# Nanobody changes against the N-terminus of a Cyanophyceae disulfide bond isomerase protein

Target sequence: MNTKVLSIELTEVTGLFKVMVSIGENCHEFTMTAETDKMGDRQVHLINGDEKFWELFKFNQHLAQGLYNLTAKAYNGEAIEVPQDIGQFYADLPRNLVS

Starting nanobody, numbered sequentially along the chain: EVQLVESGGGLVQAGGSLRLSCVASGIDVEENTMAWYRQPPGNERDWVATIHDDIIAYADSVKGRFTVSRDNAKNTLYLQMNSLEPEDTATYYCWDLNNEIWGQGTLVTVSS

A model of the two together, with the target as the first chain:
Amino acid sequence: MNTKVLSIELTEVTGLFKVMVSIGENCHEFTMTAETDKMGDRQVHLINGDEKFWELFKFNQHLAQGLYNLTAKAYNGEAIEVPQDIGQFYADLPRNLVS
Amino acid sequence: EVQLVESGGGLVQAGGSLRLSCVASGIDVEENTMAWYRQPPGNERDWVATIHDDIIAYADSVKGRFTVSRDNAKNTLYLQMNSLEPEDTATYYCWDLNNEIWGQGTLVTVSS
Repeated sequence: MNTKVLSIELTEVTGLFKVMVSIGENCHEFTMTAETDKMGDRQVHLINGDEKFWELFKFNQHLAQGLYNLTAKAYNGEAIEVPQDIGQFYADLPRNLVS
Repeated sequence: EVQLVESGGGLVQAGGSLRLSCVASGIDVEENTMAWYRQPPGNERDWVATIHDDIIAYADSVKGRFTVSRDNAKNTLYLQMNSLEPEDTATYYCWDLNNEIWGQGTLVTVSS
């Protein structure tokens, strides 16, 4: 099923975002958080989602990564183009069958 | 040609620490979206953490205890596991999202 990010909206809480996506014909709303951390001498972003985000995407990390990237951009004040296609939703973990 | 080789698993007491490594060839870990998954005995594979560029995410069950990092010069992804619990017992897999390639896994056993 095709997955699109419909919106990522600031809330009154810094680093907390309201996110709406479509998976096929169904819309889903959840929250995501962003905060700054360090990896060695580099500054990194820790991005997470609420329980609904987890239930939707824990087995679709290619989609989760698209949402992490967009949430980090929103946190940095960068412009985000929506609606945006972020890929296909699968019921199980992606596998590489080539070897 | 893309290969991921995990290592560093073993037997550890509860409360202990381990550092897992995933050595990559045929890709640059710096440029790809890399992840750690784990498969507890008799259960499905579960997501642990993901890193891409300067963006990191953790499963709630490991946040604050596990830290992902990478060494670009060695083309290696790391998972530092602290405050280990028996529930962390699993085979840990490195995953390259861009090529959809798994490593062979490394077994971590946490005893009480």

Nothing here is measured: the structures are modelled, and each effect on binding is a computed judgement of the modelled interface.

## A57G

Q: What does A57G, in the binder's CDR2, do to the starting design?

A: Predicted binding is reduced. Glycine removes the methyl group of Ala57 and loosens the backbone. Neither design has a reliable placement on the target, so no contact explains the loss, and the starting design remains the incumbent.

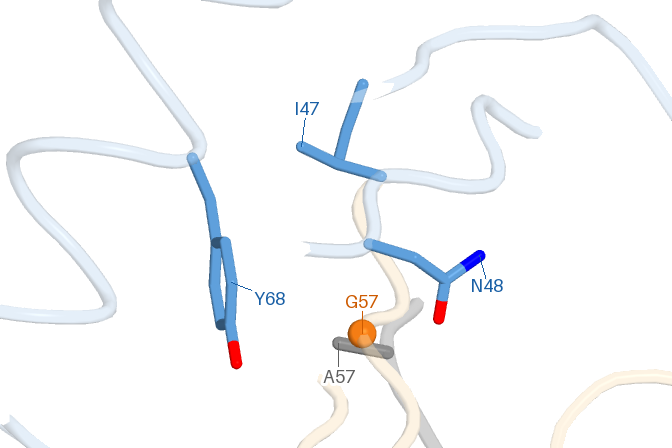
A57G near target Ile47, Asn48 and Tyr68, with the old side chain gray, the new one orange and target residues blue. In every panel, a dashed line is a polar contact in that particular model; the description keeps to bonds found in a majority of the models.

## I55K

Q: How does I55K, also in CDR2, compare?

A: This candidate is a poorer predicted binder and is dropped. A branched hydrocarbon gives way to a long, charged side chain that would be costly to bury. With both placements uncertain, that cause is only a guess.

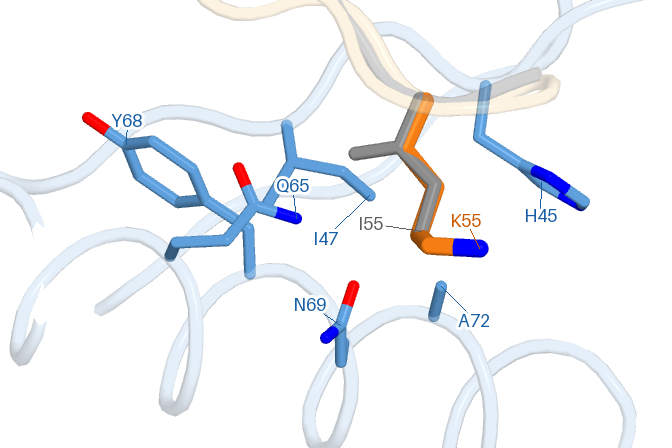
I55K with target Ile47, Tyr68, Asn69 and Ala72.

## I101Y

Q: Does the CDR3 change I101Y make a difference?

A: Predicted binding is essentially unchanged. Tyrosine offers an aromatic ring and a hydroxyl, but the binder still finds no well-defined position. The incumbent stays.

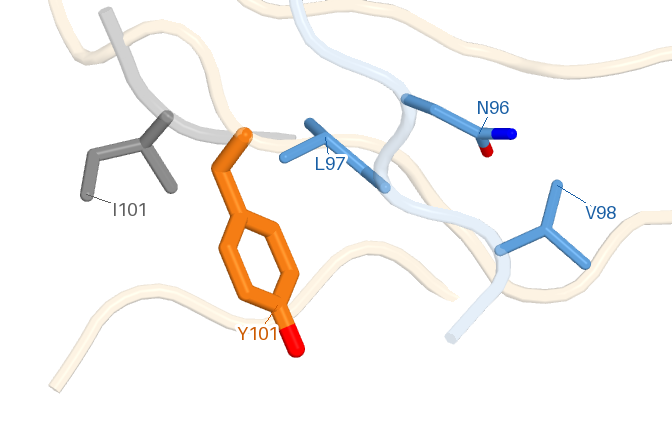
I101Y with target Asn96, Leu97 and Val98.

## D54R/I56T

Q: What follows from D54R/I56T in CDR2?

A: The candidate is expected to be a weaker binder and is set aside. It reverses the charge at 54 and makes 56 smaller and more polar. There are no dependable contacts to compare, and the two effects cannot be separated.

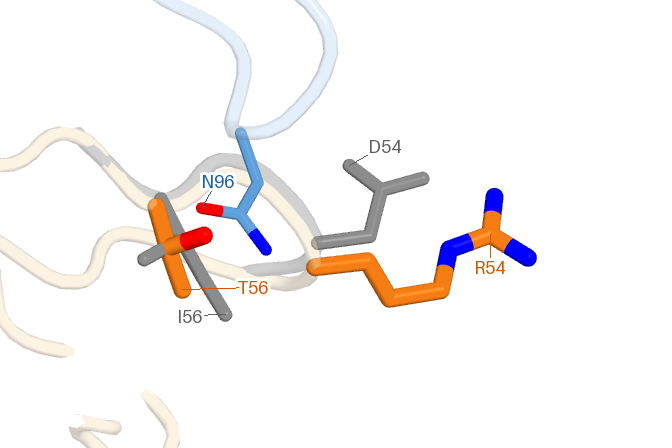
D54R/I56T with target Asn96, the old binder laid onto the new pose.

## I56F

Q: How does the single CDR2 change I56F fare?

A: Predicted binding is reduced, so Ile56 stays. Phenylalanine is still hydrophobic but is larger and flatter. Shape may matter here, although the uncertain structures cannot show it.

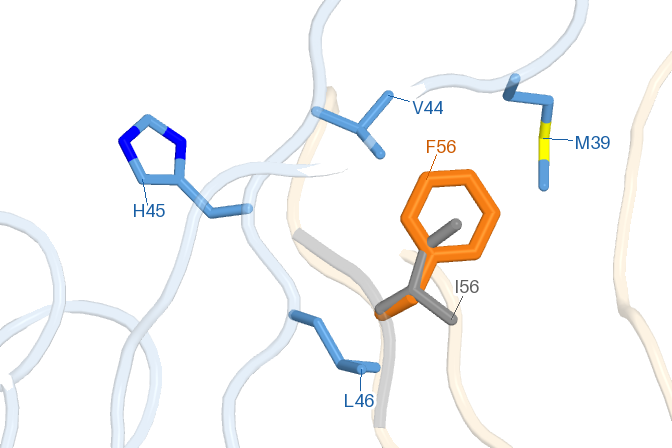
I56F with target Met39, Val44 and Leu46.

## E100L

Q: What is the effect of E100L in CDR3?

A: Predicted binding is about the same. Trading a negative charge for a hydrophobic side chain leaves the binder's placement unresolved, and the incumbent keeps Glu100.

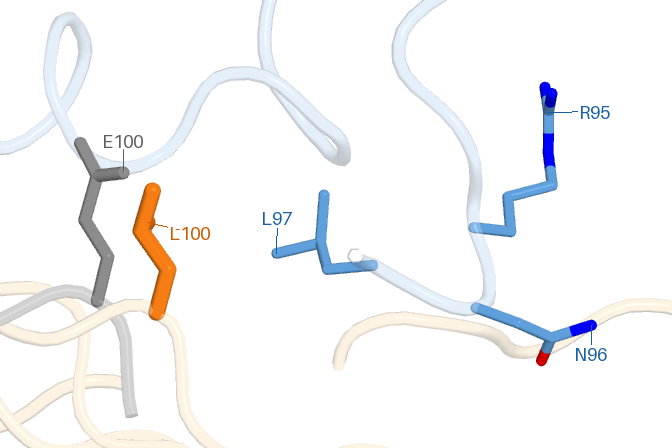
E100L with target Arg95, Asn96 and Leu97.

## I56K

Q: How does I56K in CDR2 compare with the incumbent?

A: It is a poorer predicted binder and is discarded. Again no trustworthy contacts are available. Lysine and phenylalanine both trail isoleucine, which suggests a preference for a compact, branched hydrophobe at 56.

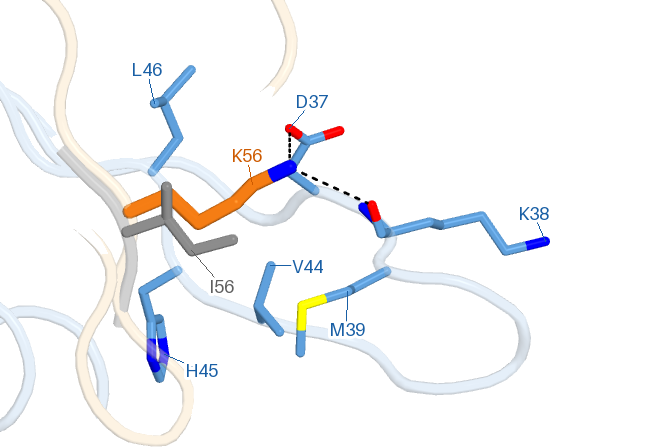
I56K with target Asp37, Met39, Val44 and Leu46.

## E30A/Y58T

Q: What does E30A/Y58T, spanning CDR1 and CDR2, do?

A: Predicted binding hardly moves. The binder loses a carboxylate and an aromatic ring and still has no settled position. This says little about either residue individually, and neither change is kept.

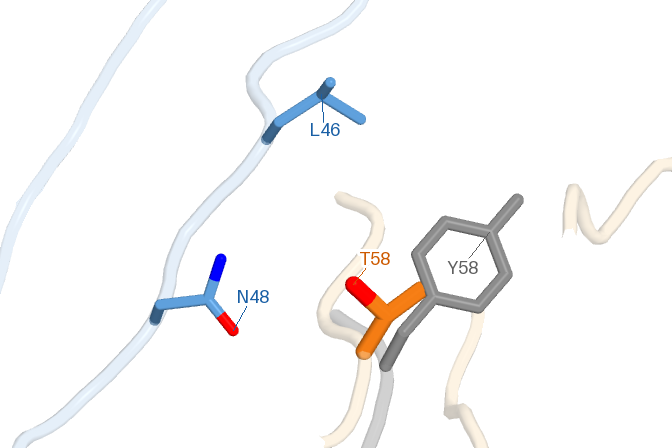
Y58T with target Leu46 and Asn48.

## I51Y/L97F

Q: What about I51Y/L97F, in CDR2 and CDR3?

A: The pair is expected to give a weaker binder. Both changes replace aliphatic side chains with bulkier rings, but without a credible complex the loss cannot be traced to either. The starting design is still the incumbent.

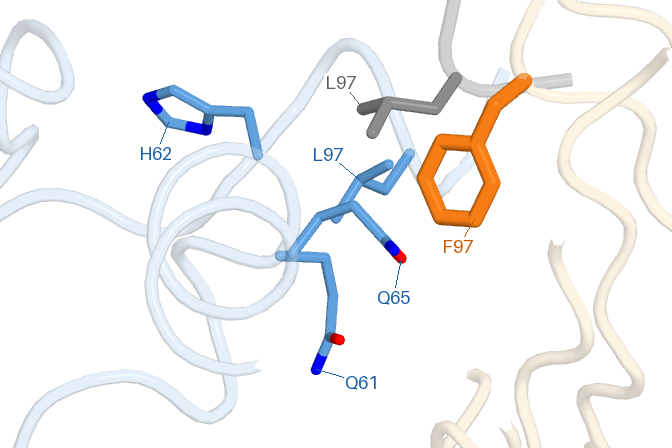
L97F with target Gln61, His62 and Gln65.

## T50Q

Q: How does T50Q in CDR2 fare?

A: Predicted binding is greatly improved, and this candidate becomes the incumbent. The binder, previously hard to place, now takes a defined position in which its Gln50 hydrogen bonds to Gln65 on a target helix. Glutamine reaches farther than threonine, and its amide can both donate and accept hydrogen bonds. That reach probably lets it anchor the interface.

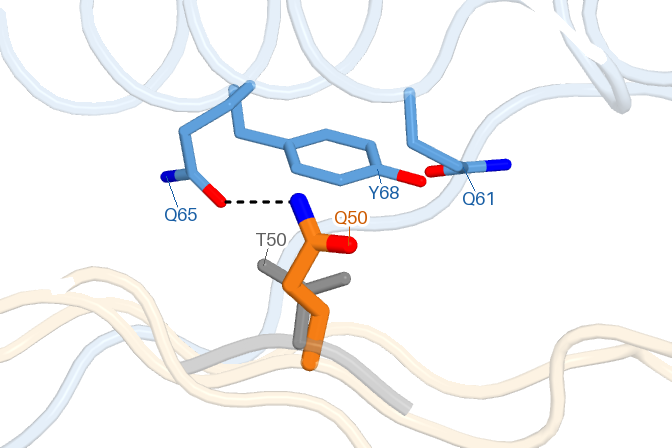
T50Q with target Gln61, Gln65 and Tyr68.

## A57F

Q: What happens when A57F is made in CDR2 of the T50Q incumbent?

A: The candidate is expected to be a much weaker binder and is rejected. The binder's Ala57 rests against target Tyr68, whereas the phenylalanine version can no longer be placed reliably. The ring probably needs more room than exists. Since glycine also lost ground in the starting design, a methyl group may be about the size this spot accepts.

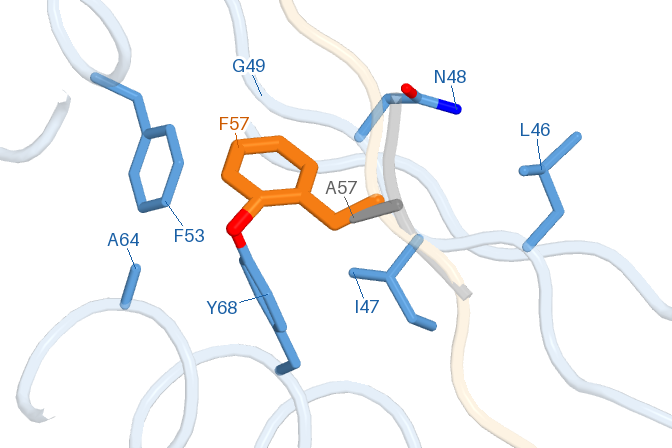
A57F with target Ile47, Ala64 and Tyr68.

## I55V

Q: What is the effect of I55V in CDR2?

A: It gives a better predicted binder and is carried forward. The binder's Ile55 touches target Ile47, Tyr68, Asn69 and Ala72, while valine keeps only Tyr68 and Ala72. A tally of contacts would therefore mislead. Valine stays hydrophobic and branched with one carbon fewer, so it may fit against the helix with less crowding. The earlier loss with long, charged lysine agrees with that reading.

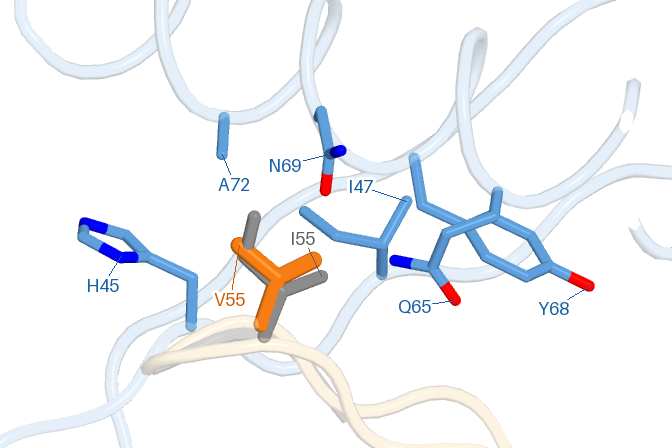
I55V with target Ile47, Tyr68, Asn69 and Ala72.

## H52Q/D53G

Q: How does H52Q/D53G, at neighbouring CDR2 positions, compare?

A: Predicted binding is improved, and both changes join T50Q/I55V in the incumbent. The binder's His52 lies against target Gln65. Glutamine keeps that contact and adds a hydrogen bond to target Asn69, one helical turn along. Meanwhile the salt bridge from binder Asp53 to target Arg42 disappears, and Gly53 has no lasting contact.

The new hydrogen bond may outweigh the lost bridge, or glycine may let the loop turn more easily. Because the changes arrive together, neither can claim the gain.

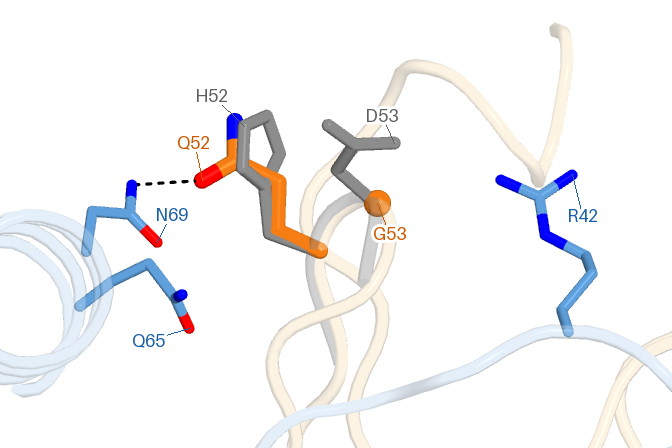
H52Q/D53G with target Arg42, Gln65 and Asn69.

## V55L/I56M

Q: What does V55L/I56M in CDR2 do?

A: This is a far poorer predicted binder, so the incumbent stands. Leu55 keeps the contact with target Tyr68 and reaches Ile47 and Asn69, but leaves Ala72. Like Ile56, Met56 lies against target Val44 and Leu46 and forms backbone hydrogen bonds with His45 and Ile47 on a target strand. It also reaches target Met39.

Elsewhere, binder Gln52 gains a hydrogen bond to target Gln65, and binder Lys63 meets target Asn48. However, binder Ile51 and Arg70 lose target Met39, and binder Tyr37 no longer rests against target Asn96. The longer side chains may shift the binder's seating, though their separate effects are unknown.

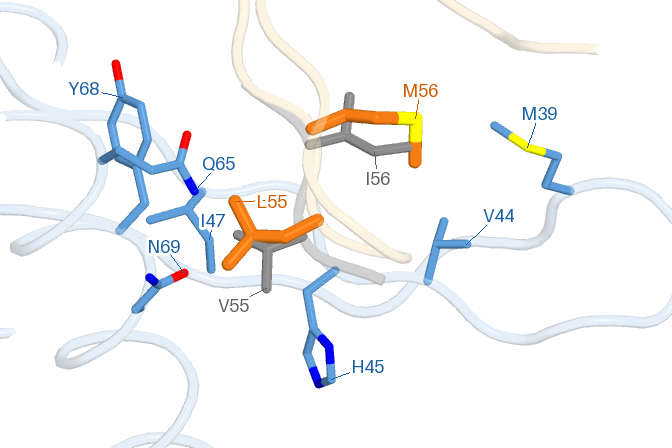
V55L/I56M with target Met39, Val44, Ile47, Tyr68 and Asn69.

## T33D/A57T

Q: How does T33D/A57T, in CDR1 and CDR2, fare?

A: Predicted binding is sharply reduced, and the pair is dropped. In the incumbent, Thr33 sits against target Gln65 and Ala57 against target Tyr68. The candidate has no dependable placement at all. Aspartate could put an unpartnered charge in the interface, and threonine could crowd position 57 as phenylalanine seems to. Either or both may be responsible.

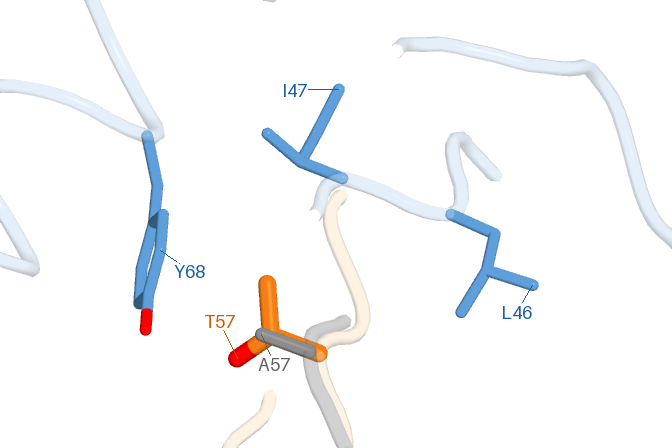
A57T with target Leu46, Ile47 and Tyr68.

## Q50T/Q52H

Q: What follows from Q50T/Q52H, which restores the starting residues at these CDR2 positions?

A: The candidate is expected to be a much weaker binder and is not kept. The hydrogen bonds from binder Gln50 to target Gln65 and from binder Gln52 to target Asn69 both vanish. Thr50 only grazes Gln65, and His52 makes faint contact with Gln65 and Asn69.

Binder Tyr58 takes over from Ile56 against target Leu46, while binder Leu97 loses target Gln61 and binder Trp102 loses target Asn96. Removing the amides appears to loosen the wider interface, but this pair cannot show how much each matters.

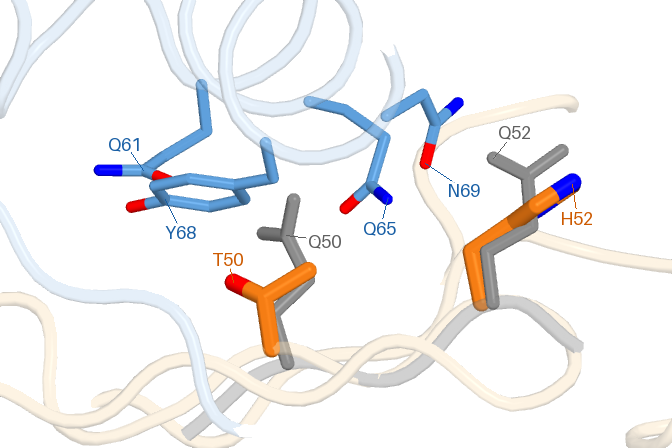
Q50T/Q52H with target Gln61, Gln65, Tyr68 and Asn69.

## Q50T

Q: What does Q50T do alone, with Gln52 left in place?

A: Predicted binding is again greatly reduced, and Gln50 stays. The hydrogen bond to target Gln65 shrinks to a glancing contact, presumably because threonine is too short. Binder Arg45 also replaces Tyr37 against target Asn96.

This isolates position 50: the other adopted changes do not make up for losing its glutamine. It also means that the previous loss is no proof that His52 is harmful.

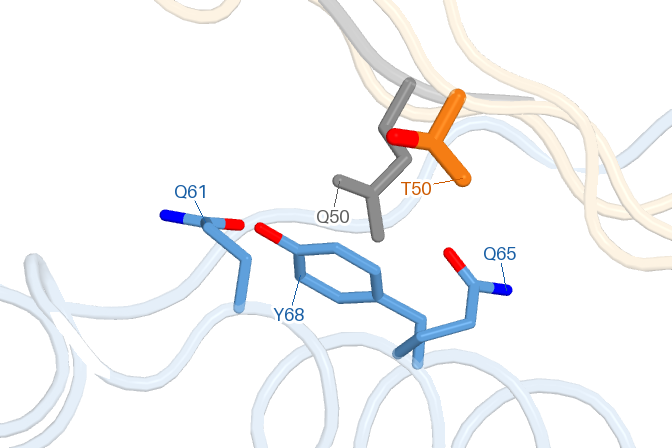
Q50T with target Gln61, Gln65 and Tyr68.

## Q52P

Q: How does Q52P in CDR2 compare?

A: It is a much poorer predicted binder and is rejected. The binder's Gln52 lies against target Gln65 and hydrogen bonds to Asn69, but with proline the binder's position becomes uncertain. Proline lacks the side-chain amide and the backbone NH, and it restricts the loop's shape. Since histidine allowed a defined complex, backbone distortion probably matters beyond the lost hydrogen bond.

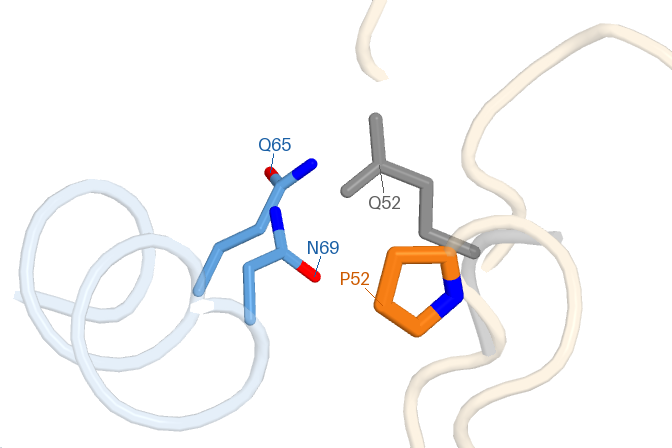
Q52P with target Gln65 and Asn69.

## V55L/L97G

Q: What is the effect of V55L/L97G, in CDR2 and CDR3?

A: Predicted binding falls steeply, and the incumbent is retained. Leu55 keeps valine's contacts with target Tyr68 and Ala72 and adds His45 and Asn69. The binder's Leu97 lies against target Gln61 and His62, whereas glycine merely brushes His62. The hydrogen bond from binder Gln52 to target Asn69 is lost, and binder Tyr37 and Trp102 stop resting against target Asn96.

Crowding at 55 and a gap at 97 are both plausible causes. Leu55 appears in both this loss and V55L/I56M, but is never tested alone.

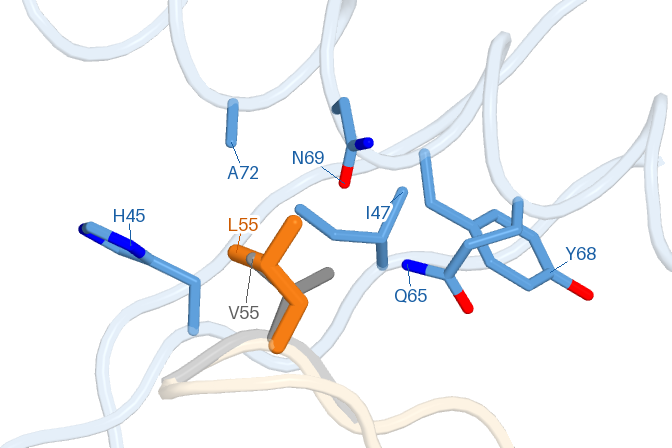
V55L with target His45, Tyr68, Asn69 and Ala72.

## The resulting design

The best design carries T50Q/H52Q/D53G/I55V, all in CDR2. It is expected to be a far stronger binder than the starting nanobody, and its interface is modelled with confidence.

Final sequence: EVQLVESGGGLVQAGGSLRLSCVASGIDVEENTMAWYRQPPGNERDWVAQIQGDVIAYADSVKGRFTVSRDNAKNTLYLQMNSLEPEDTATYYCWDLNNEIWGQGTLVTVSS

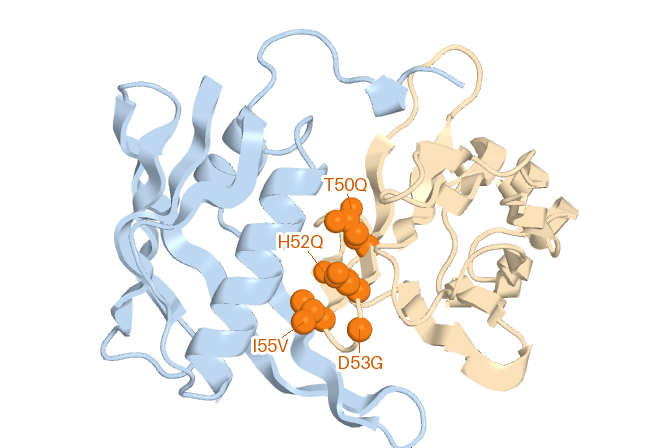
The whole final complex, with the target pale blue, the binder pale orange and side chains that differ from the start as orange spheres.

## What this target wants from a binder

The predictions favor amide side chains facing the target helix that carries Gln65 and Asn69. Binder Gln50, hydrogen bonded to Gln65, has the clearest support, since it is tested alone in both directions. Binder Gln52 reaches Asn69, though its benefit is seen only together with Gly53.

They also favor compact hydrophobes along CDR2: Val55 against target Tyr68 and Ala72, Ile56 against target Val44 and Leu46, and Ala57 against Tyr68. The binder's backbone at 54 and 56 pairs with the target strand at His45 and Ile47.

Other contacts come from the final model and are not individually established by the candidates. Binder Leu97 meets target Gln61 and His62, framework Trp47 meets target Trp54 and Gln61, and framework Tyr37 and Trp102 meet target Asn96. Salt bridges join binder Glu30 and Asp54 to target Arg42, binder Glu100 to target Arg95, and binder Lys63 to target Glu35.

The predictions disfavor threonine at 50, proline at 52 and phenylalanine at 57. On less certain structures they also disfavor lysine at 55 or 56, phenylalanine at 56 and glycine at 57. Leucine at 55 is suspect, though only from paired changes. Overall, they favor well-placed hydrogen bonds and a close fit over added bulk.